Student: The target is an ANTAR domain-containing protein from Gordonia alkaliphila: MRGEHVTNPPSGLAAAPGTCSSAEPAEPADAMDADEVARRRATIERVKGALMFAYRLTPQQAFDLLVWRSQESNVKLYALAAAIEARISDVDLPSEARSSFDRIVHGAHEDVQRR

The starting design is this minibinder: MSTEELIGRLFEILSKRDMKDRANREEAKALVRELKRRGASREDLAERERKAPNLARIYFRLAWESVQ

Predicted starting complex, target first:
């Protein structure tokens, strides 16, 4: 048994796409409900995972890259991540990369069973 | 200031400074702008880019592509 401690804080998203589209004026941050916060955090985390793979980055480095792009384009962080996620499937994987992922997916249970 | 010194300064910034800070991003872009004004190509910086940490290489590509 290993790594059972929870280190994931609740999602803290910089952008709130559902909130901005409500046609309300730029109000002080109304609290998004917890489910929307979590969904936006999940979107950002999935994109960080893709960037970690594509660029061999740590989670913090992938986040820093998203922040750079968000600030340079004046696009909210969540909105940028959602736009990237919408295009991830457009990227073709070379067959060698796909085979490597297949081996990882099909064998990962063995690493867990070893301890 | 030589072209080699500009290249060295650029990769020092990209490798060692916090790129969430706009001032650092603007300094990096200013260096890229000057390098391009001098006629440097992406290939002229390739050796230094290859030696840079992974994140700095990504930042370099972003800065290079962001400057006309």
């Amino acid at each position: 048994m290993r790594g059972e401690h929870v280190t994931n804080p609740p999602s803290g998203l910089a952008a709130a796409p559902g909130t901005c589209s409500s046609a309300e004026p730029a109000e002080p941050a109304d609290a998004m409900d917890a489910d929307e916060v979590a969904r936006r955090r999940a979107t950002i985390e999935r994109v960080k995972g893709a960037l970690m793979f594509a660029y061999r980055l740590t989670p913090q480095q992938a986040f820093d890259l998203l922040v750079w792009r968000s600030q340079e384009s004046n696009v909210k962080l969540y909105a940028l991540a959602a736009a990237i996620e919408a295009r991830i499937s457009d990227v073709d994987l070379p067959s060698e990369a796909r085979s490597s992922f297949d081996r990882i997916v099909h064998g990962a249970h063995e690493d867990v069973q070893r301890r | 200031m030589s072209t080699e010194e500009l290249i060295g300064r650029l990769f020092e910034i990209l490798s060692k400074r916090d790129m969430k800070d706009r001032a650092n991003r603007e300094e990096a872009k200013a260096l890229v702008r000057e390098l391009k004004r001098r006629g440097a190509s992406r290939e002229d910086l390739a050796e230094r880019e290859r030696k840079a940490p992974n994140l700095a290489r990504i930042y370099f590509r972003l800065a290079w592509e962001s400057v006309q």

How does it sit?

Tutor: The binder's fourth helix lays Leu55, Ile58, Tyr59, Leu62 and Ala63 against a patch that includes target Tyr55, Leu57, Leu65 and Trp68. Binder Met19, in a loop, and Arg25, in the second helix, also meet Trp68. Around the edge, binder Lys20 forms a salt bridge with target Asp64, while binder Arg25 and Lys29 pair with target Glu72. All the structures and binding effects here are computed, so however plausible, they remain predictions.

Student: What happens if the binder takes Lys29Tyr and Asn54Tyr? Lys29 has that salt bridge, and Asn54 hydrogen-bonds to the backbone of target Tyr55 and Arg56.

Tutor: The design ranks far worse, with no reliable placement on the target. Losing either polar interaction could matter, but the pair doesn't separate them.

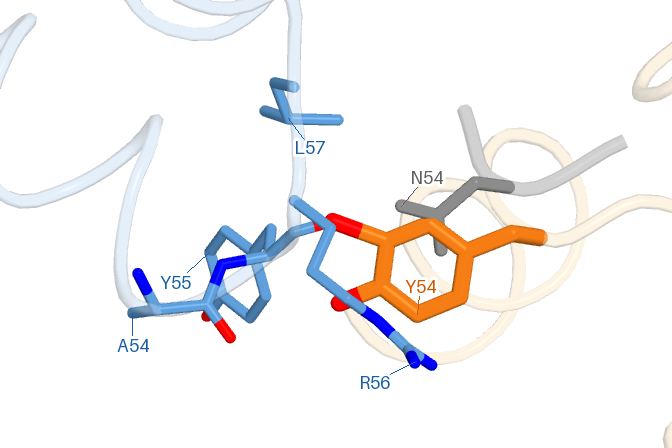
Asn54Tyr near target Tyr55, Arg56 and Leu57, with the old side chain in gray, the new in orange and target residues in blue. Only one of the repeated predictions is pictured each time, with dashes for its possible hydrogen bonds; the text goes by what most predictions agree on, which may be fewer bonds.

Student: What about Ile58Ala with Tyr59Phe? Ile58 touches target Tyr55, Leu57 and Leu65, and Tyr59 lies against target Leu65 and Trp68.

Tutor: Together they are predicted to be neutral, so the start remains the current lead. Phe59 keeps the ring's contacts, while Ala58 reaches only Tyr55. Binder Asn54 gives up its hydrogen bond to target Tyr55 but leans on target Arg56. Both changes may be mild, or they may cancel.

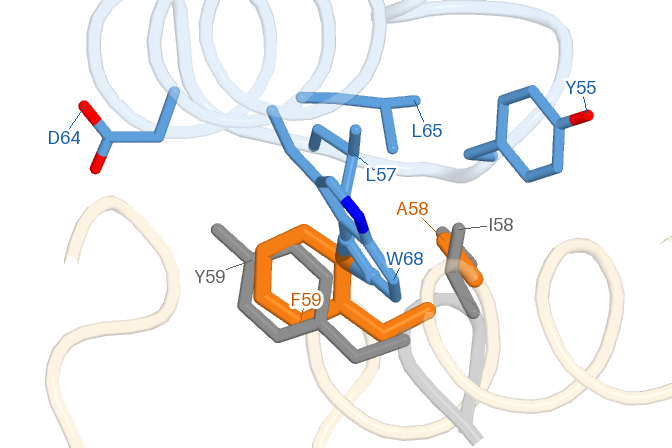
Ile58Ala and Tyr59Phe beside target Tyr55, Leu57, Leu65 and Trp68.

Student: And Asn54Ala alone, at the residue that bonds to the target's backbone?

Tutor: That ranks worse, and the pose becomes uncertain. Alanine has no side-chain amide, so those hydrogen bonds probably help locate this end of the helix.

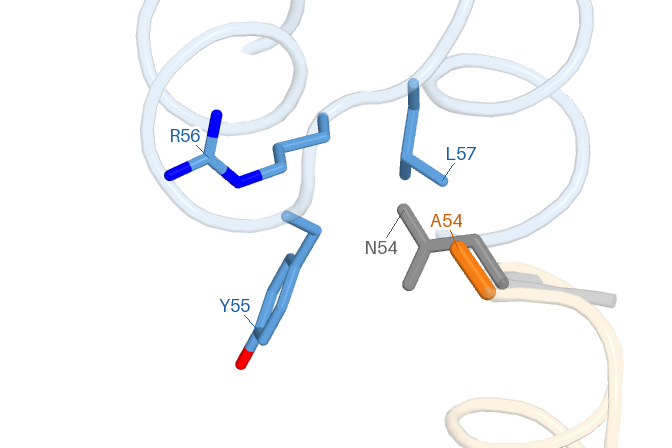
Asn54Ala near target Tyr55, Arg56 and Leu57.

Student: Take Arg25Pro with Leu55Ile. Arg25 lies along target Trp68, Gln71 and Glu72, hydrogen-bonding to Gln71 and pairing with Glu72. Leu55 touches target Leu57 and Gln61.

Tutor: This is expected to reduce affinity, and no dependable pose emerges. Proline removes the charge and can disrupt a helix, which makes it the likelier cause, though isoleucine's different branching may contribute.

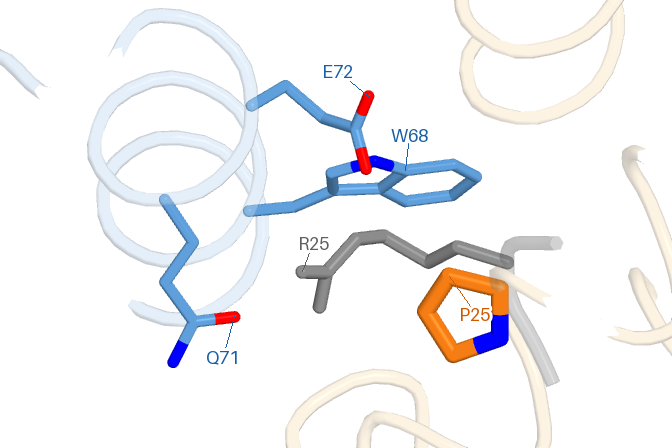
Arg25Pro near target Trp68, Gln71 and Glu72.

Student: Binder Ala63 rests against target Trp68. How does Ala63Leu fare?

Tutor: It ranks far better and becomes the current lead. Yet Leu63 only grazes Trp68, and binder Leu62 loses its contact with target Arg69, so the contacts don't explain the gain. Leucine may improve the binder's own packing.

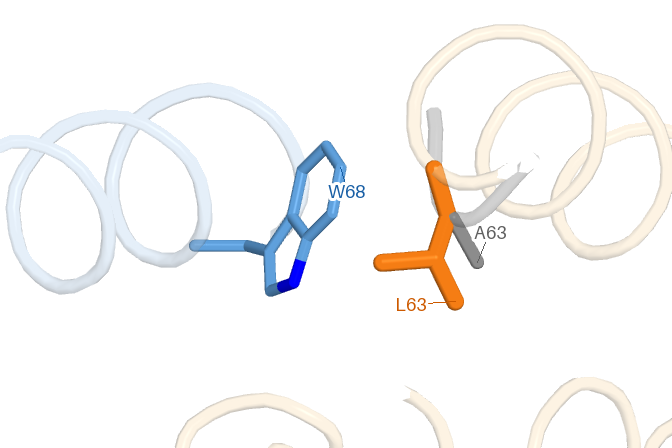
Ala63Leu beside target Trp68.

Student: From there, what of Met19Leu with Leu63Val? Met19 sits against target Trp68, which Leu63 just brushes.

Tutor: The pair is predicted to destabilize the complex greatly. Val63 does contact Trp68, but Leu19 hardly reaches it, and binder Arg25 no longer rests against target Gln71. Methionine's reach may be missed, or valine may suit the helix poorly.

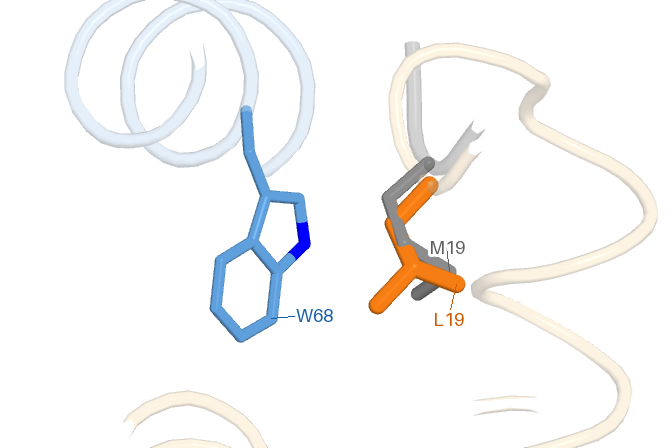
Met19Leu beside target Trp68.

Student: Suppose Ile58Ala returns by itself, trimming the side chain that meets target Tyr55, Leu57 and Leu65.

Tutor: Now it is expected to enhance affinity, and it joins Leu63 in the current lead. Ala58 touches Tyr55 and Leu65, and binder Asn54 again trades its bond to target Tyr55 for packing against target Arg56. A small, helix-friendly residue may let the surfaces settle together. The earlier neutral design had both Phe59 and Ala63, so either could account for the difference.

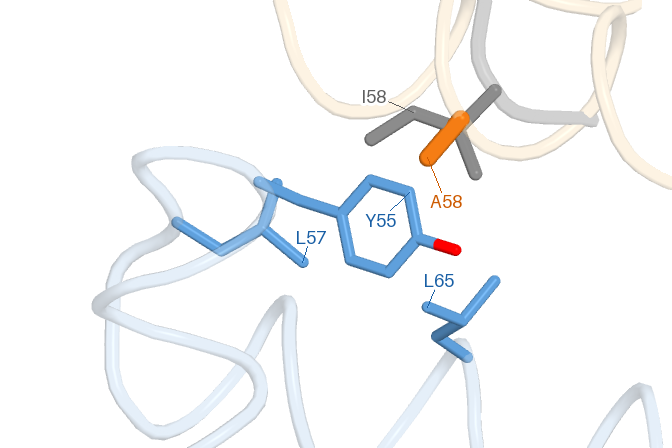
Ile58Ala among target Tyr55, Leu57 and Leu65.

Student: How about Asn54Gln with Arg57Ile? Asn54 lies against target Arg56 and bonds to its backbone, while binder Arg57 has no lasting target contact.

Tutor: That design ranks far worse. Gln54 still touches Arg56 but loses the hydrogen bond, and Ile57 makes no stable contact either. The longer amide may overshoot the backbone, although an effect of isoleucine on the binder itself can't be excluded.

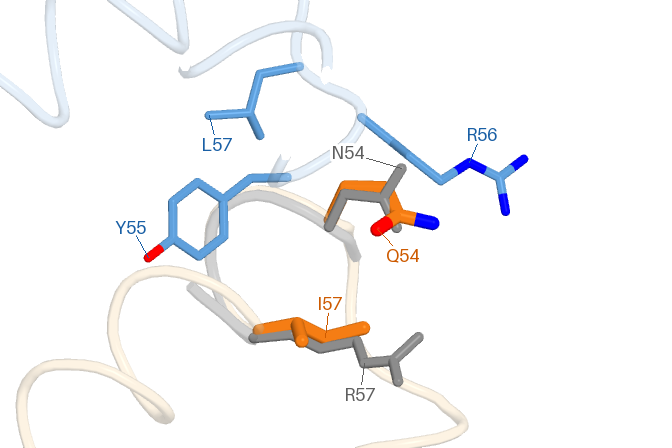
Asn54Gln and Arg57Ile near target Tyr55, Arg56 and Leu57.

Student: Binder Leu55 nestles against target Leu57 and Gln61. What does Leu55Phe do?

Tutor: It is predicted to be deleterious. Phe55 keeps Gln61 but loses Leu57, and binder Ala58 parts from target Leu65. The flat ring probably fits this spot less well than leucine and shifts the helix.

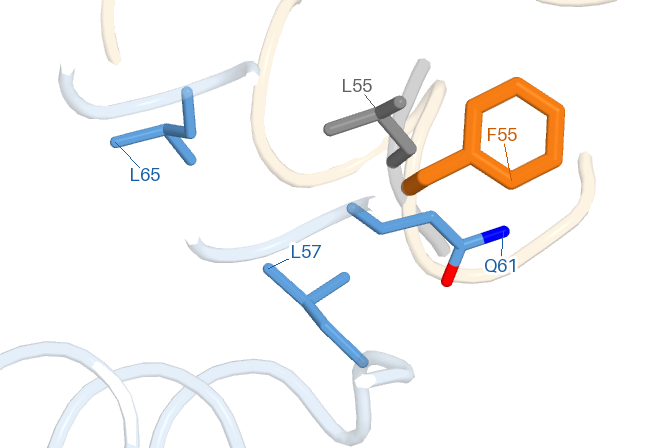
Leu55Phe near target Leu57, Gln61 and Leu65.

Student: And Leu62Arg, where the leucine touches target Leu65 and Trp68?

Tutor: Affinity is expected to fall. Arg62 keeps Trp68 but leaves Leu65 for target Arg69, bringing positive charges together. Binder Lys29 also stops packing against target Glu72. Repulsion and lost hydrophobic contact are both plausible costs.

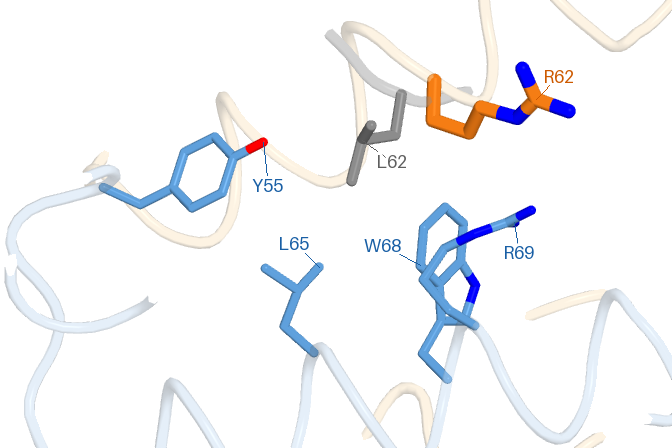
Leu62Arg near target Tyr55, Leu65, Trp68 and Arg69.

Student: Consider Met19Val with Leu63Tyr. In the current lead, both old side chains lie against target Trp68.

Tutor: The combination ranks worse, despite added contacts. Val19 still meets Trp68, Tyr63 touches and hydrogen-bonds to both Trp68 and target Glu72, and binder Lys20 reaches target Gln71. Binder Ala58 does lose target Leu65, so the bulky ring might tilt the helix, but neither change is isolated.

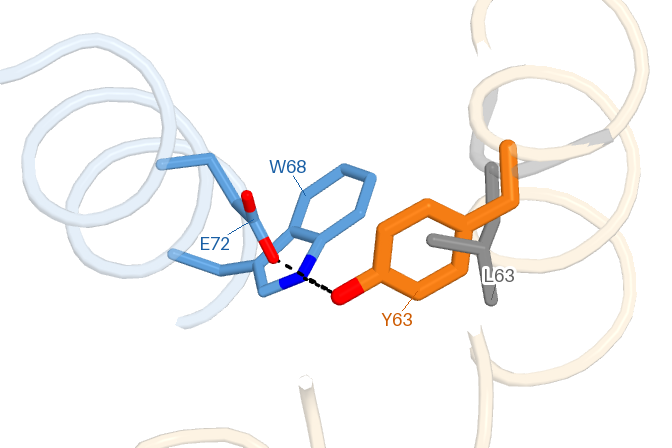
Leu63Tyr beside target Trp68 and Glu72.

Student: Binder Arg61 only skims target Tyr55. What about Arg61Pro?

Tutor: That is predicted to destabilize the complex. Pro61 has no persistent target contact, but there was little to lose. More likely, proline, lacking a backbone NH, disturbs the helix that carries much of the interface.

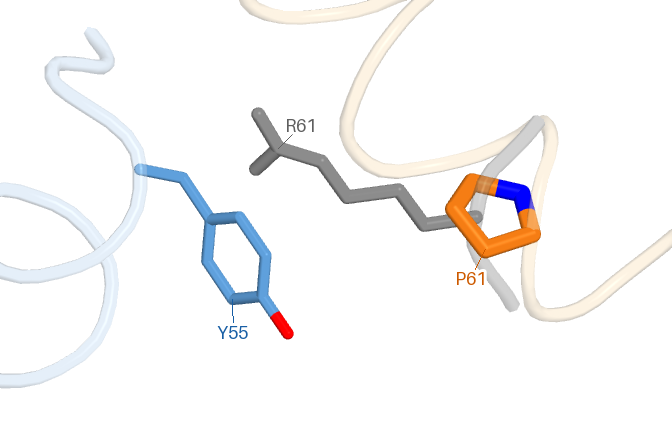
Arg61Pro near target Tyr55.

Student: What if Ala58Met comes with Arg61Lys? Ala58 sits against target Tyr55 and Leu65, and Arg61 has that faint touch on Tyr55.

Tutor: A large drop in affinity is predicted. Met58 keeps only Tyr55, and Lys61 has no regular contact. Binder Asn54 and Lys29 also lose their packing against target Arg56 and Glu72, respectively. Crowding at 58 would fit the gain from alanine there, though lysine's share is unknown.

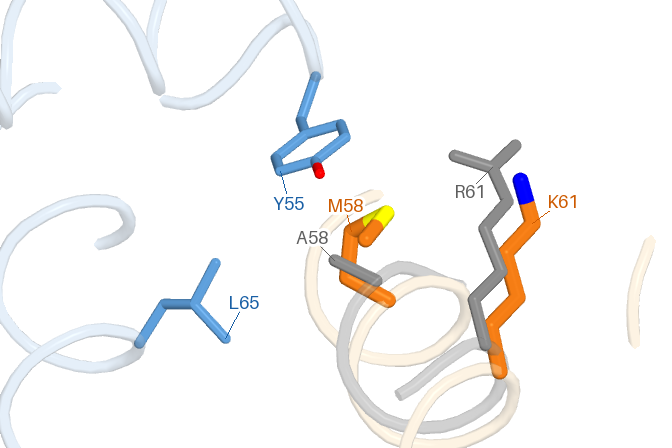
Ala58Met and Arg61Lys near target Tyr55 and Leu65.

Student: How do Lys20His and Glu26Arg fare? Lys20 pairs with target Asp64 and touches target Val67, while Glu26 sits near the like charge of target Glu72.

Tutor: They are predicted to be beneficial, and both enter the current lead. His20 gives up the salt bridge, but hydrogen-bonds to Asp64's backbone and lies against target Asp64, Val67, Trp68 and Gln71. Arg26 holds no steady contact, yet the acid near Glu72 is gone. Broader packing, relieved repulsion or both could be responsible.

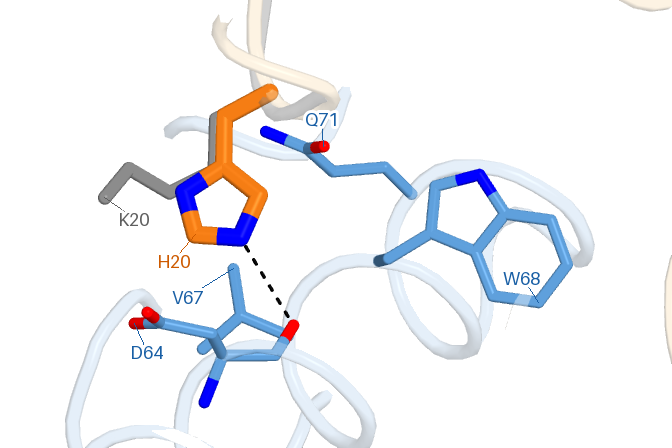
Lys20His near target Asp64, Val67, Trp68 and Gln71, with the old binder laid onto the new pose.

Student: Then Arg25Glu with Leu62Tyr? Arg25 still engages target Trp68, Gln71 and Glu72, and Leu62 now touches target Leu65, Trp68 and Arg69.

Tutor: This ranks far worse and yields no trustworthy pose. Glutamate would face Glu72 with a like charge in place of a salt bridge, and tyrosine may be too large for leucine's space. Either could be enough.

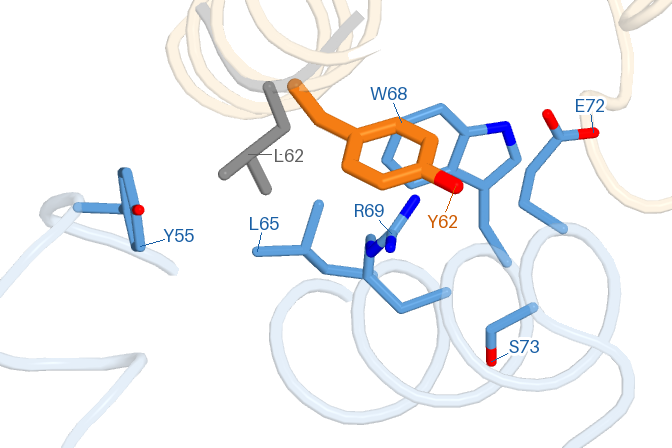
Leu62Tyr near target Leu65, Trp68, Arg69 and Glu72, with the variant laid onto the earlier design's pose.

Student: What does Leu62Arg alone do in this lead, given the leucine's contacts with target Leu65, Trp68 and Arg69?

Tutor: Here it is predicted to be strongly deleterious. Arg62 again loses Leu65 and lies against Trp68 and the positive Arg69. Binder Arg61 settles onto target Tyr55, but binder Leu55 loses target Leu57. The repeat suggests that a positive charge is a poor fit at 62.

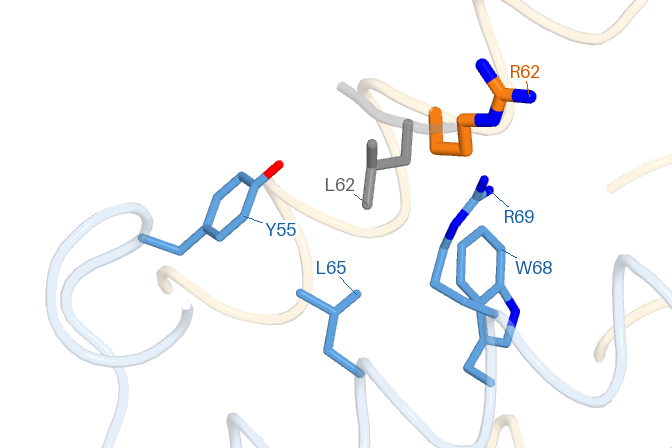
Leu62Arg among target Tyr55, Leu65, Trp68 and Arg69.

Student: And Arg61Glu, reversing the charge of the residue that brushes target Tyr55?

Tutor: It ranks about the same, and the current lead stays. Glu61 brushes Tyr55 just as lightly. Charge seems to matter little here, which supports blaming proline's effect on the backbone.

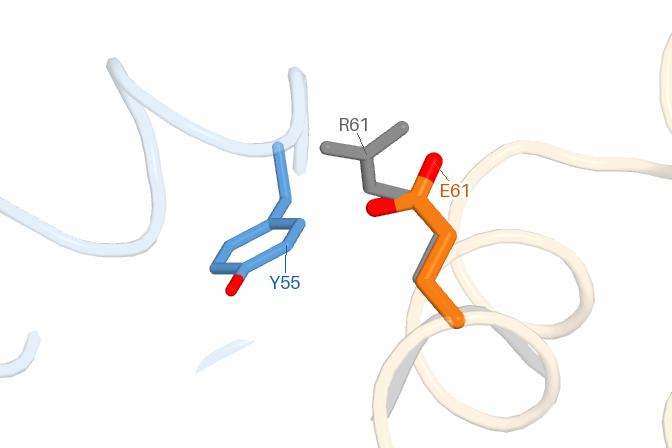
Arg61Glu near target Tyr55.

Student: Binder Tyr59 rests its ring on target Leu65 and Trp68. What about Tyr59Asp?

Tutor: It is expected to reduce affinity sharply. Asp59 touches and hydrogen-bonds to Trp68 but loses Leu65. Binder His20 and Arg25 both stop packing against target Gln71, and Arg25 against target Glu72 too. A small, charged group probably can't replace a ring on this hydrophobic surface, whereas phenylalanine preserved its contacts.

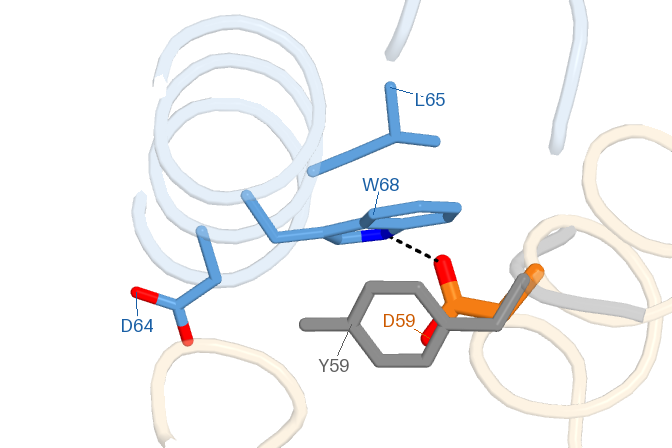
Tyr59Asp near target Asp64, Leu65 and Trp68.

Student: What comes of Met19Ala with Leu62Val? Both old residues touch target Trp68, and Leu62 also meets target Leu65 and Arg69.

Tutor: The design ranks far worse. Ala19 scarcely reaches Trp68 and Val62 loses it, although binder Leu14 picks up a contact there. Binder His20 loses its backbone bond and its touch on target Gln71, and binder Leu55 leaves target Leu65. Shortening both side chains probably leaves the tryptophan poorly enclosed.

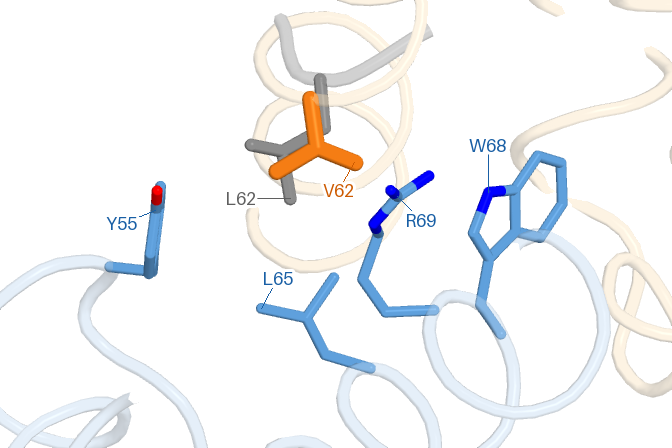
Leu62Val near target Tyr55, Leu65, Trp68 and Arg69.

Student: Which design is best overall?

Tutor: The one carrying Lys20His, Glu26Arg, Ile58Ala and Ala63Leu, which ranks far better than the start and has a confidently predicted interface: MSTEELIGRLFEILSKRDMHDRANRREAKALVRELKRRGASREDLAERERKAPNLARAYFRLLWESVQ

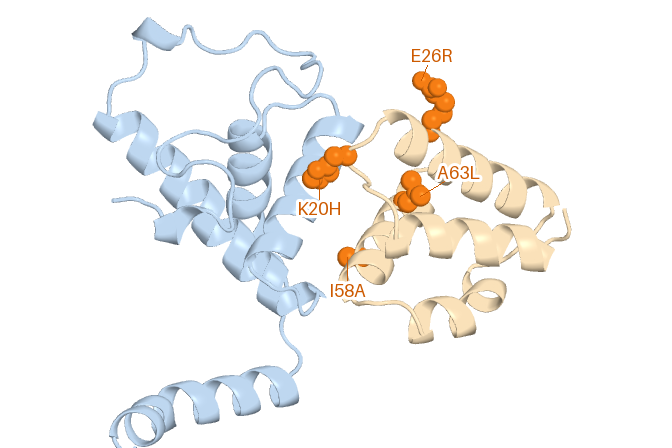
The whole final complex, with the target in pale blue, the binder in pale orange and side chains that differ from the start as orange spheres.

Student: So what does this target want from a binder?

Tutor: The predictions favor a close hydrophobic fit around target Trp68 and Leu65, with a ring at binder 59, leucines at 55, 62 and 63, and a small alanine at 58. Methionine at 19 looks worth keeping, though it only ever changes alongside another residue.

At the edges, they favor binder Asn54 bonding to the target's backbone, and seem to prefer positive Arg25 and Lys29 facing target Glu72. Binder His20 and Arg26 are favored as a pair, while binder 61 tolerates either charge.

They disfavor proline in the contacting helices, a positive charge at binder 62 near target Arg69, aspartate at 59, and extra bulk at 55 and probably 58. Added contacts or hydrogen bonds alone don't assure a predicted gain, especially when the hydrophobic packing slips.